Designing a minibinder against a CinA C-terminal domain

The binder covered a patch of two short helical stretches and the loop between them, plus the edge of a neighboring helix, on a CinA C-terminal domain-containing protein from Bacteroidota. Leucine, isoleucine and proline offered greasy surface there, interspersed with charged glutamates and arginines. Every structure and outcome here came from computation, not from measured binding.

Target sequence: MKNYEHIGYCRNDWEKIAAIMIKRKETIAVAESVTAGLLQFCLSLTTNASKFFQGGITAFNLGQKARHLLVEPIQAETDNCVSEFTAAAMALEVCRMFSSQWGIGVTGYASPVPESRNAIFCYYAIVKNQCLIKKGKISFGKKIKDLLPQQYYTEAICTQLLRILHK

Starting binder, 69 residues: MSKKAKKAIKKLKKYYKKYKNDKDKEKYLKKAKKILKKYYKDYPDDEYIIAFLYYVKRQLRRVRARRRR

The binder approached with two of its three helices. On helix 1, I9, L12, K13 and Y16 gathered around target I74. On helix 3, Y48, A51, F52, Y54 and Y55 lay along the target stretch from N61 to P73, while R58 and R62 reached target L70. All substitutions below were in the binder, and each trial was built on and compared with the best design so far.

Trial 1 made Y39F, removing a hydroxyl from a helix 2 residue with no lasting target contact. The variant outperformed the start in silico and was carried forward. F39 did not reach the target either, but binder F52 now touched target A66, and binder R58 formed a hydrogen bond to the backbone of target R67. The benefit was presumably indirect, perhaps through how the binder's helices settled together.

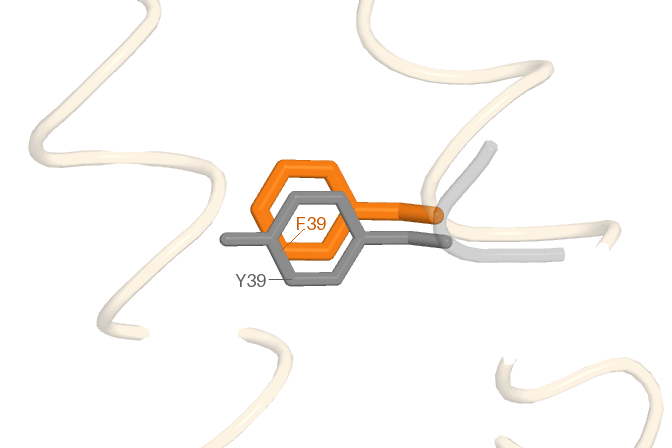
Y39F, with no target residue near enough to draw; close-ups show old side chains in gray, new ones in orange and target residues in blue. In every panel, a dashed line is a polar contact in that particular model; the text goes by what most predictions agree on, which may be fewer bonds.

Trial 2 paired A51G with R62D. A51 had rested on target G63 and R67, while R62 had touched target L70 and R96 and formed a salt bridge with target E93. By the model, binding was about as likely as before, so neither substitution was kept. G51 only grazed the target and D62 made no stable contact. Either the salt bridge mattered little or the two changes offset each other.

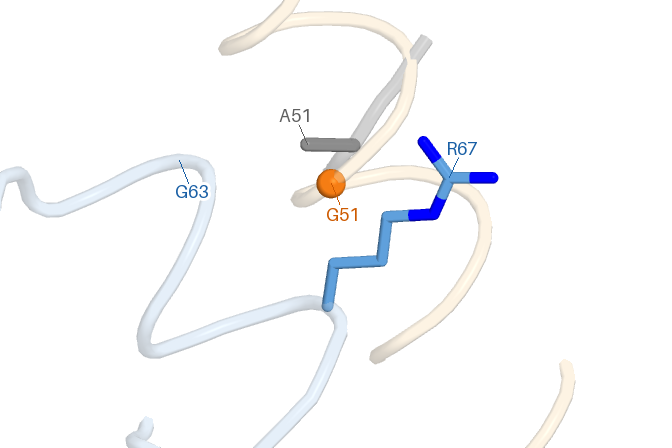
A51G beside target G63 and R67.

Trial 3 combined I9V, K13R, A51L and F52H. I9 had touched target P73, I74 and E77, and K13 the latter two. A51 had faced target G63 and R67, and F52 had covered target L62, A66 and P73. This design underperformed badly in silico, and no reliable bound structure emerged. Leucine may have crowded position 51, and histidine is a more polar cover for a greasy patch, but neither could be singled out.

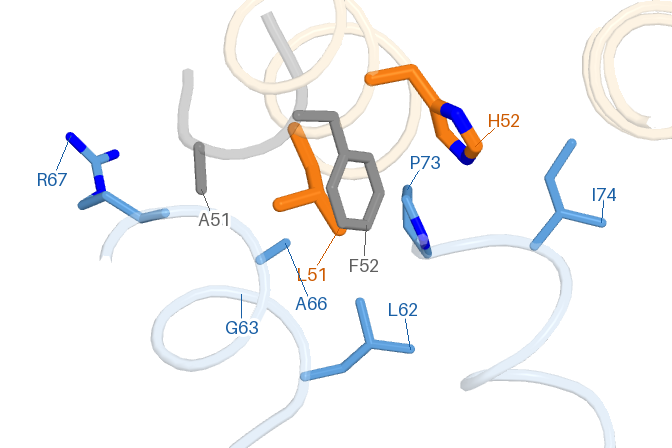
F52H and A51L near target L62, G63, A66, R67 and P73.

Trial 4 introduced M1I, Y16M, A51Y and Y54D. M1 had only brushed the target, whereas Y16 had lain against target I74 and hydrogen-bonded to target E72. A51 and Y54 had both leaned on target R67. The model judged the variant far less likely to bind and could not place it with confidence. Possible causes included the lost hydrogen bond and a bulky ring where alanine had fitted.

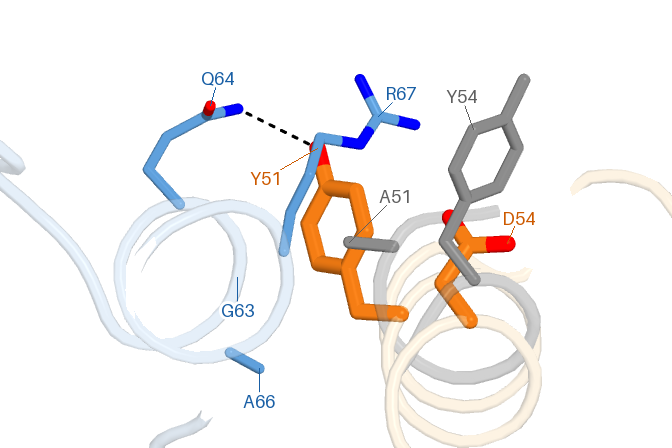
A51Y and Y54D near target G63, Q64, A66 and R67.

Trial 5 made L12I, Y16R, F52S and R62D. L12 and Y16 had shared target I74, F52 had covered target L62, A66 and P73, and R62 had paired with target E93. The result underperformed by a wide margin in silico, with no dependable placement. Since R62D had been tolerated in trial 2, the likelier cause was the loss of two aromatic rings and the reshaping of L12.

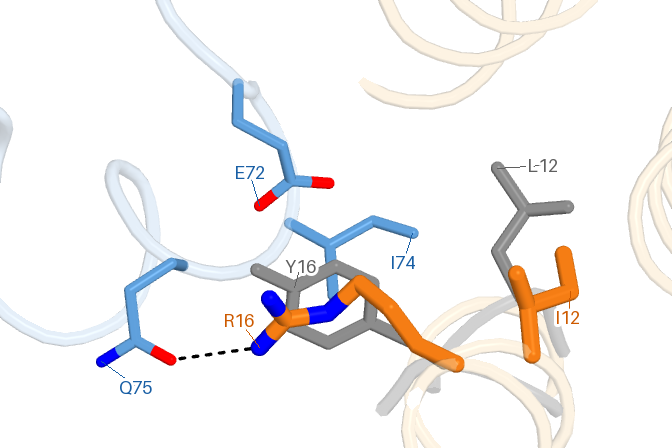
Y16R and L12I near target E72, I74 and Q75.

Trial 6 changed only L12, which had nestled against target I74, to give L12Q. By the model, this variant was less likely to bind. Q12 held no consistent contact, and the binder sat differently on the target. A polar amide is a poor partner for isoleucine, so this hydrophobic contact probably helped hold the binder in position.

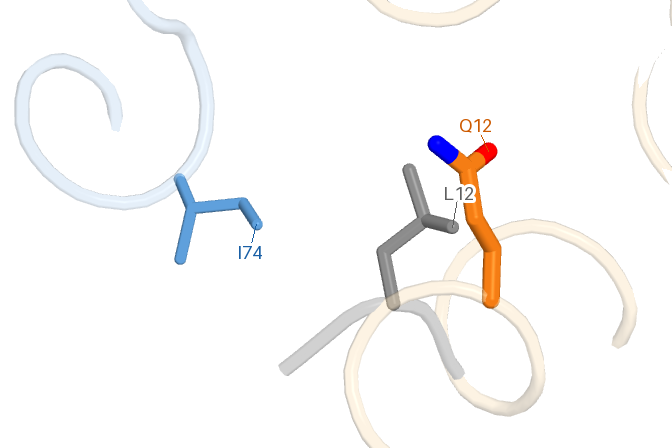
L12Q beside target I74.

Trial 7 joined Y54V to R62K. Y54 had lain on target R67, and R62 had met target L70, E93 and R96. In silico, the pair performed on a par with the best design so far and was not adopted. V54 still touched target R67, while K62 kept only target L70. Apparently neither the ring at 54 nor the salt bridge at 62 was essential.

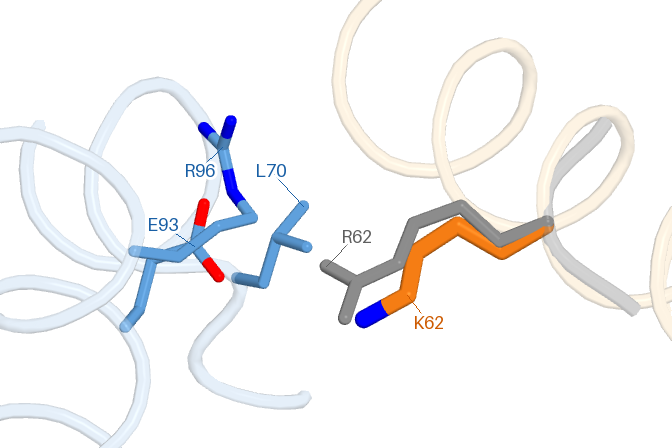
R62K near target L70, E93 and R96.

Trial 8 combined A51G with V56A. A51 had sat against target G63 and R67, and V56 had no regular contact with the target. The model rated this design more likely to bind, and both substitutions were carried forward. G51 skimmed the surface and A56 stayed off it, but binder Y48 gained target L62 and binder I50 gained target R67, while binder F52 lost target A66. Smaller side chains may have let helix 3 settle closer. A51G had brought no gain alongside R62D, however, so glycine alone could not be credited.

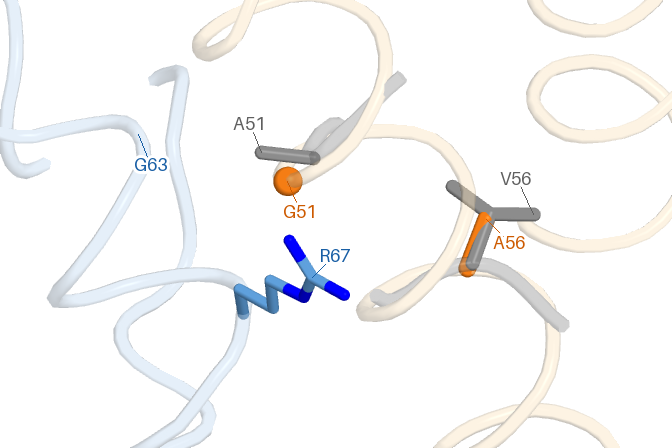
A51G and V56A, with target G63 and R67.

Trial 9 made Y16S, Y48W, Y54Q and R58F. Y16 had contacted target E72 and I74, Y48 target N61 through G63, and Y54 target R67. R58 had touched target L70 and bonded to target E93 and the backbone of target R67. The variant fell far behind in silico, leaving no trustworthy bound structure. Phenylalanine cannot make arginine's polar bonds and serine cannot match tyrosine's reach, though the individual costs remained unknown.

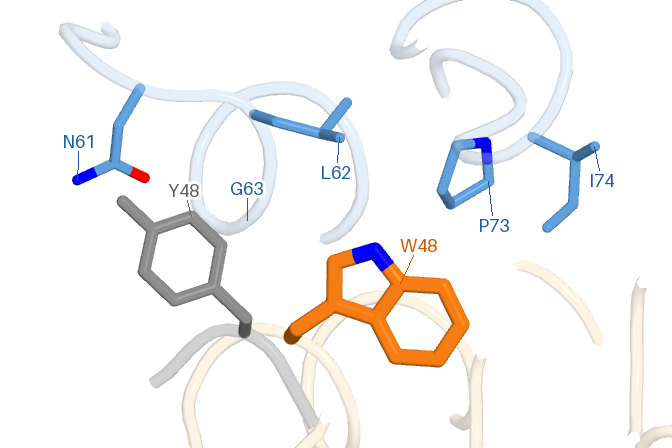
Y48W near target N61, L62, G63, P73 and I74.

Trial 10 brought in I9Y, L12F, Y54F and Y55W. I9 and L12 had met target I74, Y54 had met target R67, and Y55 had spanned target A66 and L70 through P73. Binding was much less likely, by the model. Yet all the new rings touched the target: Y9 hydrogen-bonded to target E77, F12 reached target P73, F54 stayed on target R67, and W55 hydrogen-bonded to the backbone of target V71. Binder K13 lost its salt bridge with target E77. The extra bulk may have strained the fit, but the contacts did not explain so large a drop.

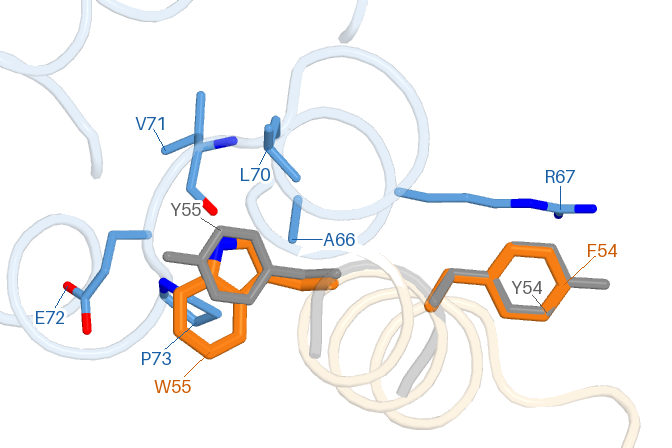
Y55W and Y54F near target A66, R67 and L70 through P73.

Trial 11 paired I9L with R68A. I9 had rested on target P73, I74 and E77, while binder R68 lay away from the interface. The design held level in silico and was set aside. L9 kept the same partners and A68 found none, suggesting that a similarly sized hydrophobic residue could serve at position 9.

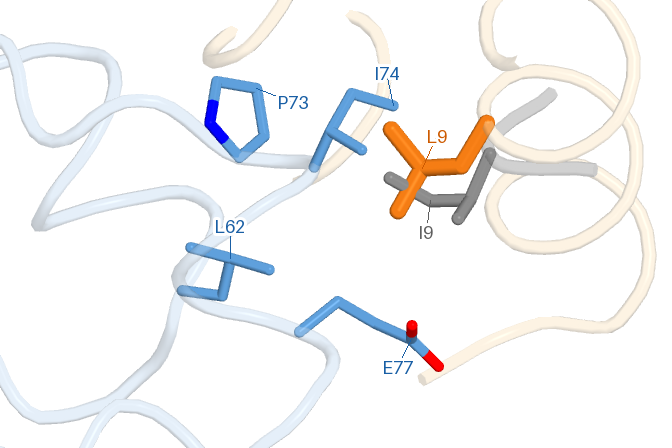
I9L near target L62, P73, I74 and E77.

Trial 12 repeated I9L, at the same target P73, I74 and E77 site, with R67I at a binder position that had no firm contact. The model found it neither more nor less likely to bind, so the best design so far stood. L9 again preserved the packing, and binder I67 stayed clear of the target. Binder R58 moved away from the like charge of target R96, as in trial 11, without evident benefit.

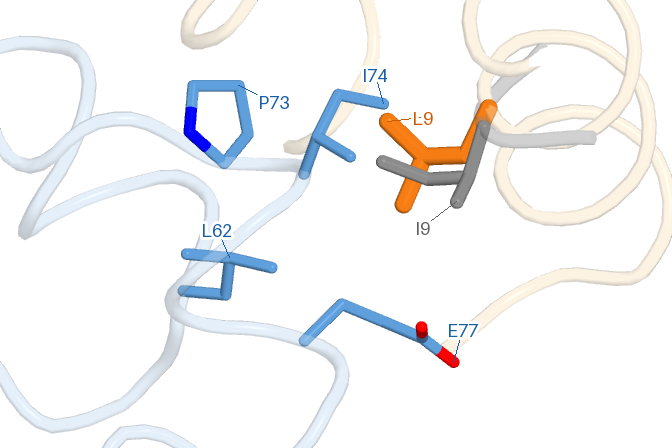
I9L with target L62, P73, I74 and E77.

Trial 13 made F52V and Y55K. F52 had covered target L62 and P73, beside the broad contact of Y55 with target A66 and L70 through P73. The variant underperformed severely in silico and could not be placed reliably. Valine is much smaller than phenylalanine, and lysine is flexible and charged, so at least one of these rings was probably central to the interface.

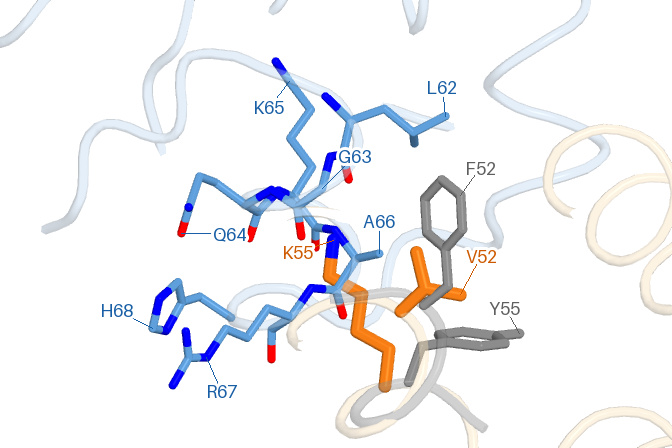
Y55K and F52V, laid onto the earlier design's pose, near target L62 through H68.

Trial 14 tested E47P alone, where glutamate had only grazed target G63 and Q64. Its modelled likelihood of binding was essentially unchanged, and it was not retained. P47 grazed the same residues, although binder Y48 lost target L62. Proline is often tolerated in a helix's first turn, which may explain the small effect.

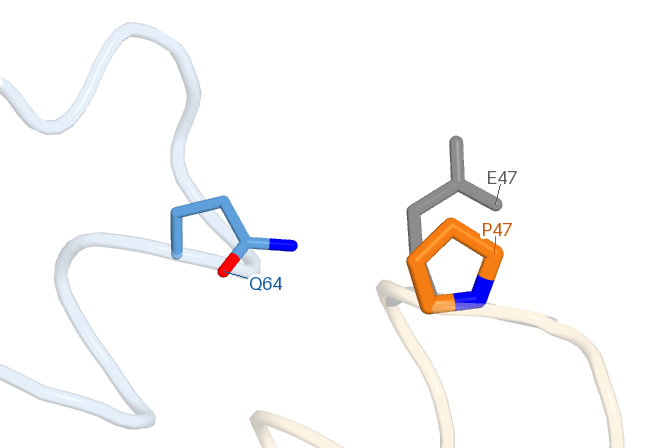
E47P beside target Q64.

Trial 15 combined K13I, Y16L, G51Q and F52I. K13 had formed a salt bridge with target E77, Y16 a hydrogen bond with target E72. G51 had skimmed target G63, A66 and R67, and F52 had covered target L62 and P73. By the model, the variant was far less likely to bind, and its position was uncertain. Lost polar bonds, lost rings or crowding at 51 could each have contributed.

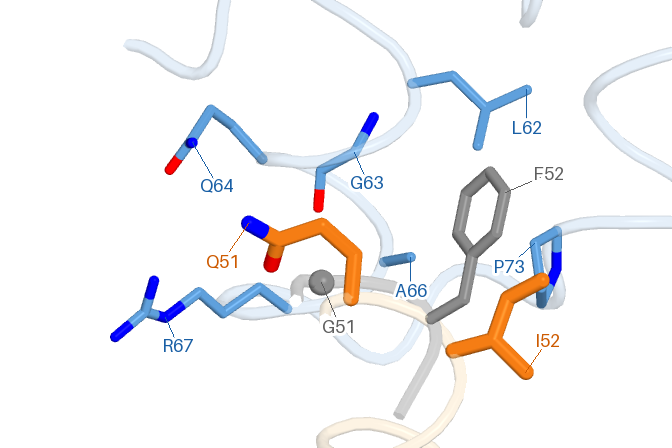
F52I and G51Q near target L62, G63, A66, R67 and P73.

Trial 16 made I9L, K33E, G51A and R62Y. I9 had touched target P73, I74 and E77, K33 had been off the interface, G51 had lain lightly over target G63, A66 and R67, and R62 had met target L70 and E93. This design underperformed in silico. L9, E33 and Y62 made no lasting contacts, binder L12 lost target I74, and A51 now met target L62 and P73. The binder seemed to have shifted, though no one substitution could be blamed.

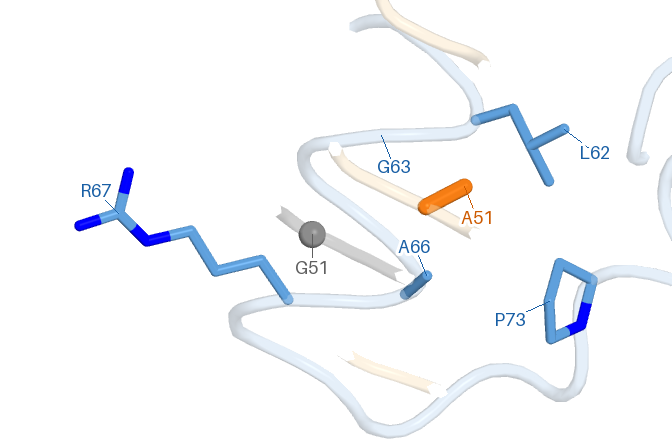
G51A near target L62, G63, A66, R67 and P73.

Trial 17 introduced A5G, Y54T, R62I and R67I. Binder A5 and R67 had no steady partners, Y54 had lain on target R67, and R62 had paired with target E93 near target L70 and R96. The variant outperformed the best design so far in silico, and all four substitutions were kept. T54 still touched target R67, I62 only brushed target L70, and binder G5 and I67 stayed off the target. Removing positive charge near target R96 might have helped, but other replacements at 62 had brought no gain in their combinations, so the cause remained unclear.

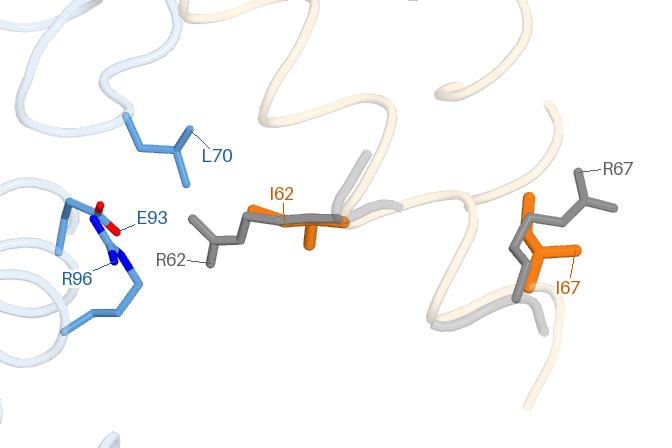
R62I and R67I, with target L70, E93 and R96.

That design was the best overall and far outperformed the start in silico, carrying A5G, Y39F, A51G, Y54T, V56A, R62I and R67I. In its confidently predicted interface, binder E47 also formed a hydrogen bond with target Q64 and a salt bridge with target R67.

Final binder: MSKKGKKAIKKLKKYYKKYKNDKDKEKYLKKAKKILKKFYKDYPDDEYIIGFLTYAKRQLRIVRARIRR

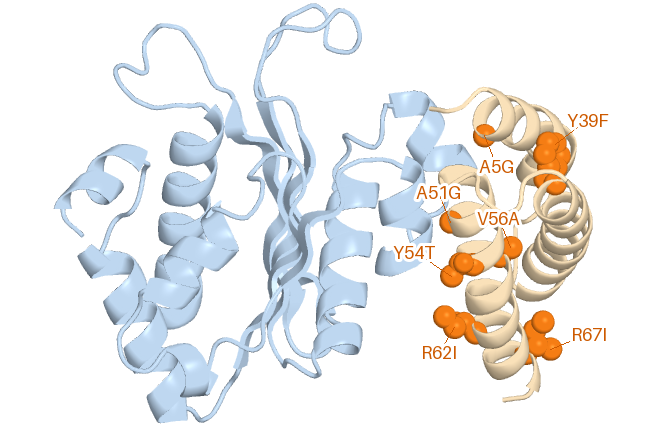
The final complex, with the target in pale blue, the binder in pale orange and side chains that differ from the start as orange spheres.

For this target, the predictions favor a hydrophobic grip on its L62, P73 and I74. On binder helix 1, that means isoleucine or leucine at 9 and leucine at 12, flanked by Y16 and by K13 pairing with target E77. On helix 3, the best designs kept aromatic Y48, F52 and Y55, with R58 reaching target L70 and E93. Of these preferences, only leucine at 12 was tested in isolation.

The predictions also favor a tiny residue at binder position 51, opposite target G63. Position 54 could meet target R67 with threonine or valine in place of a ring, and position 62 needed no salt bridge. They argue against a polar residue at 12, large side chains at 51, stripping the rings from 16, 52 and 55, and enlarging several interface residues at once, even when that adds hydrogen bonds.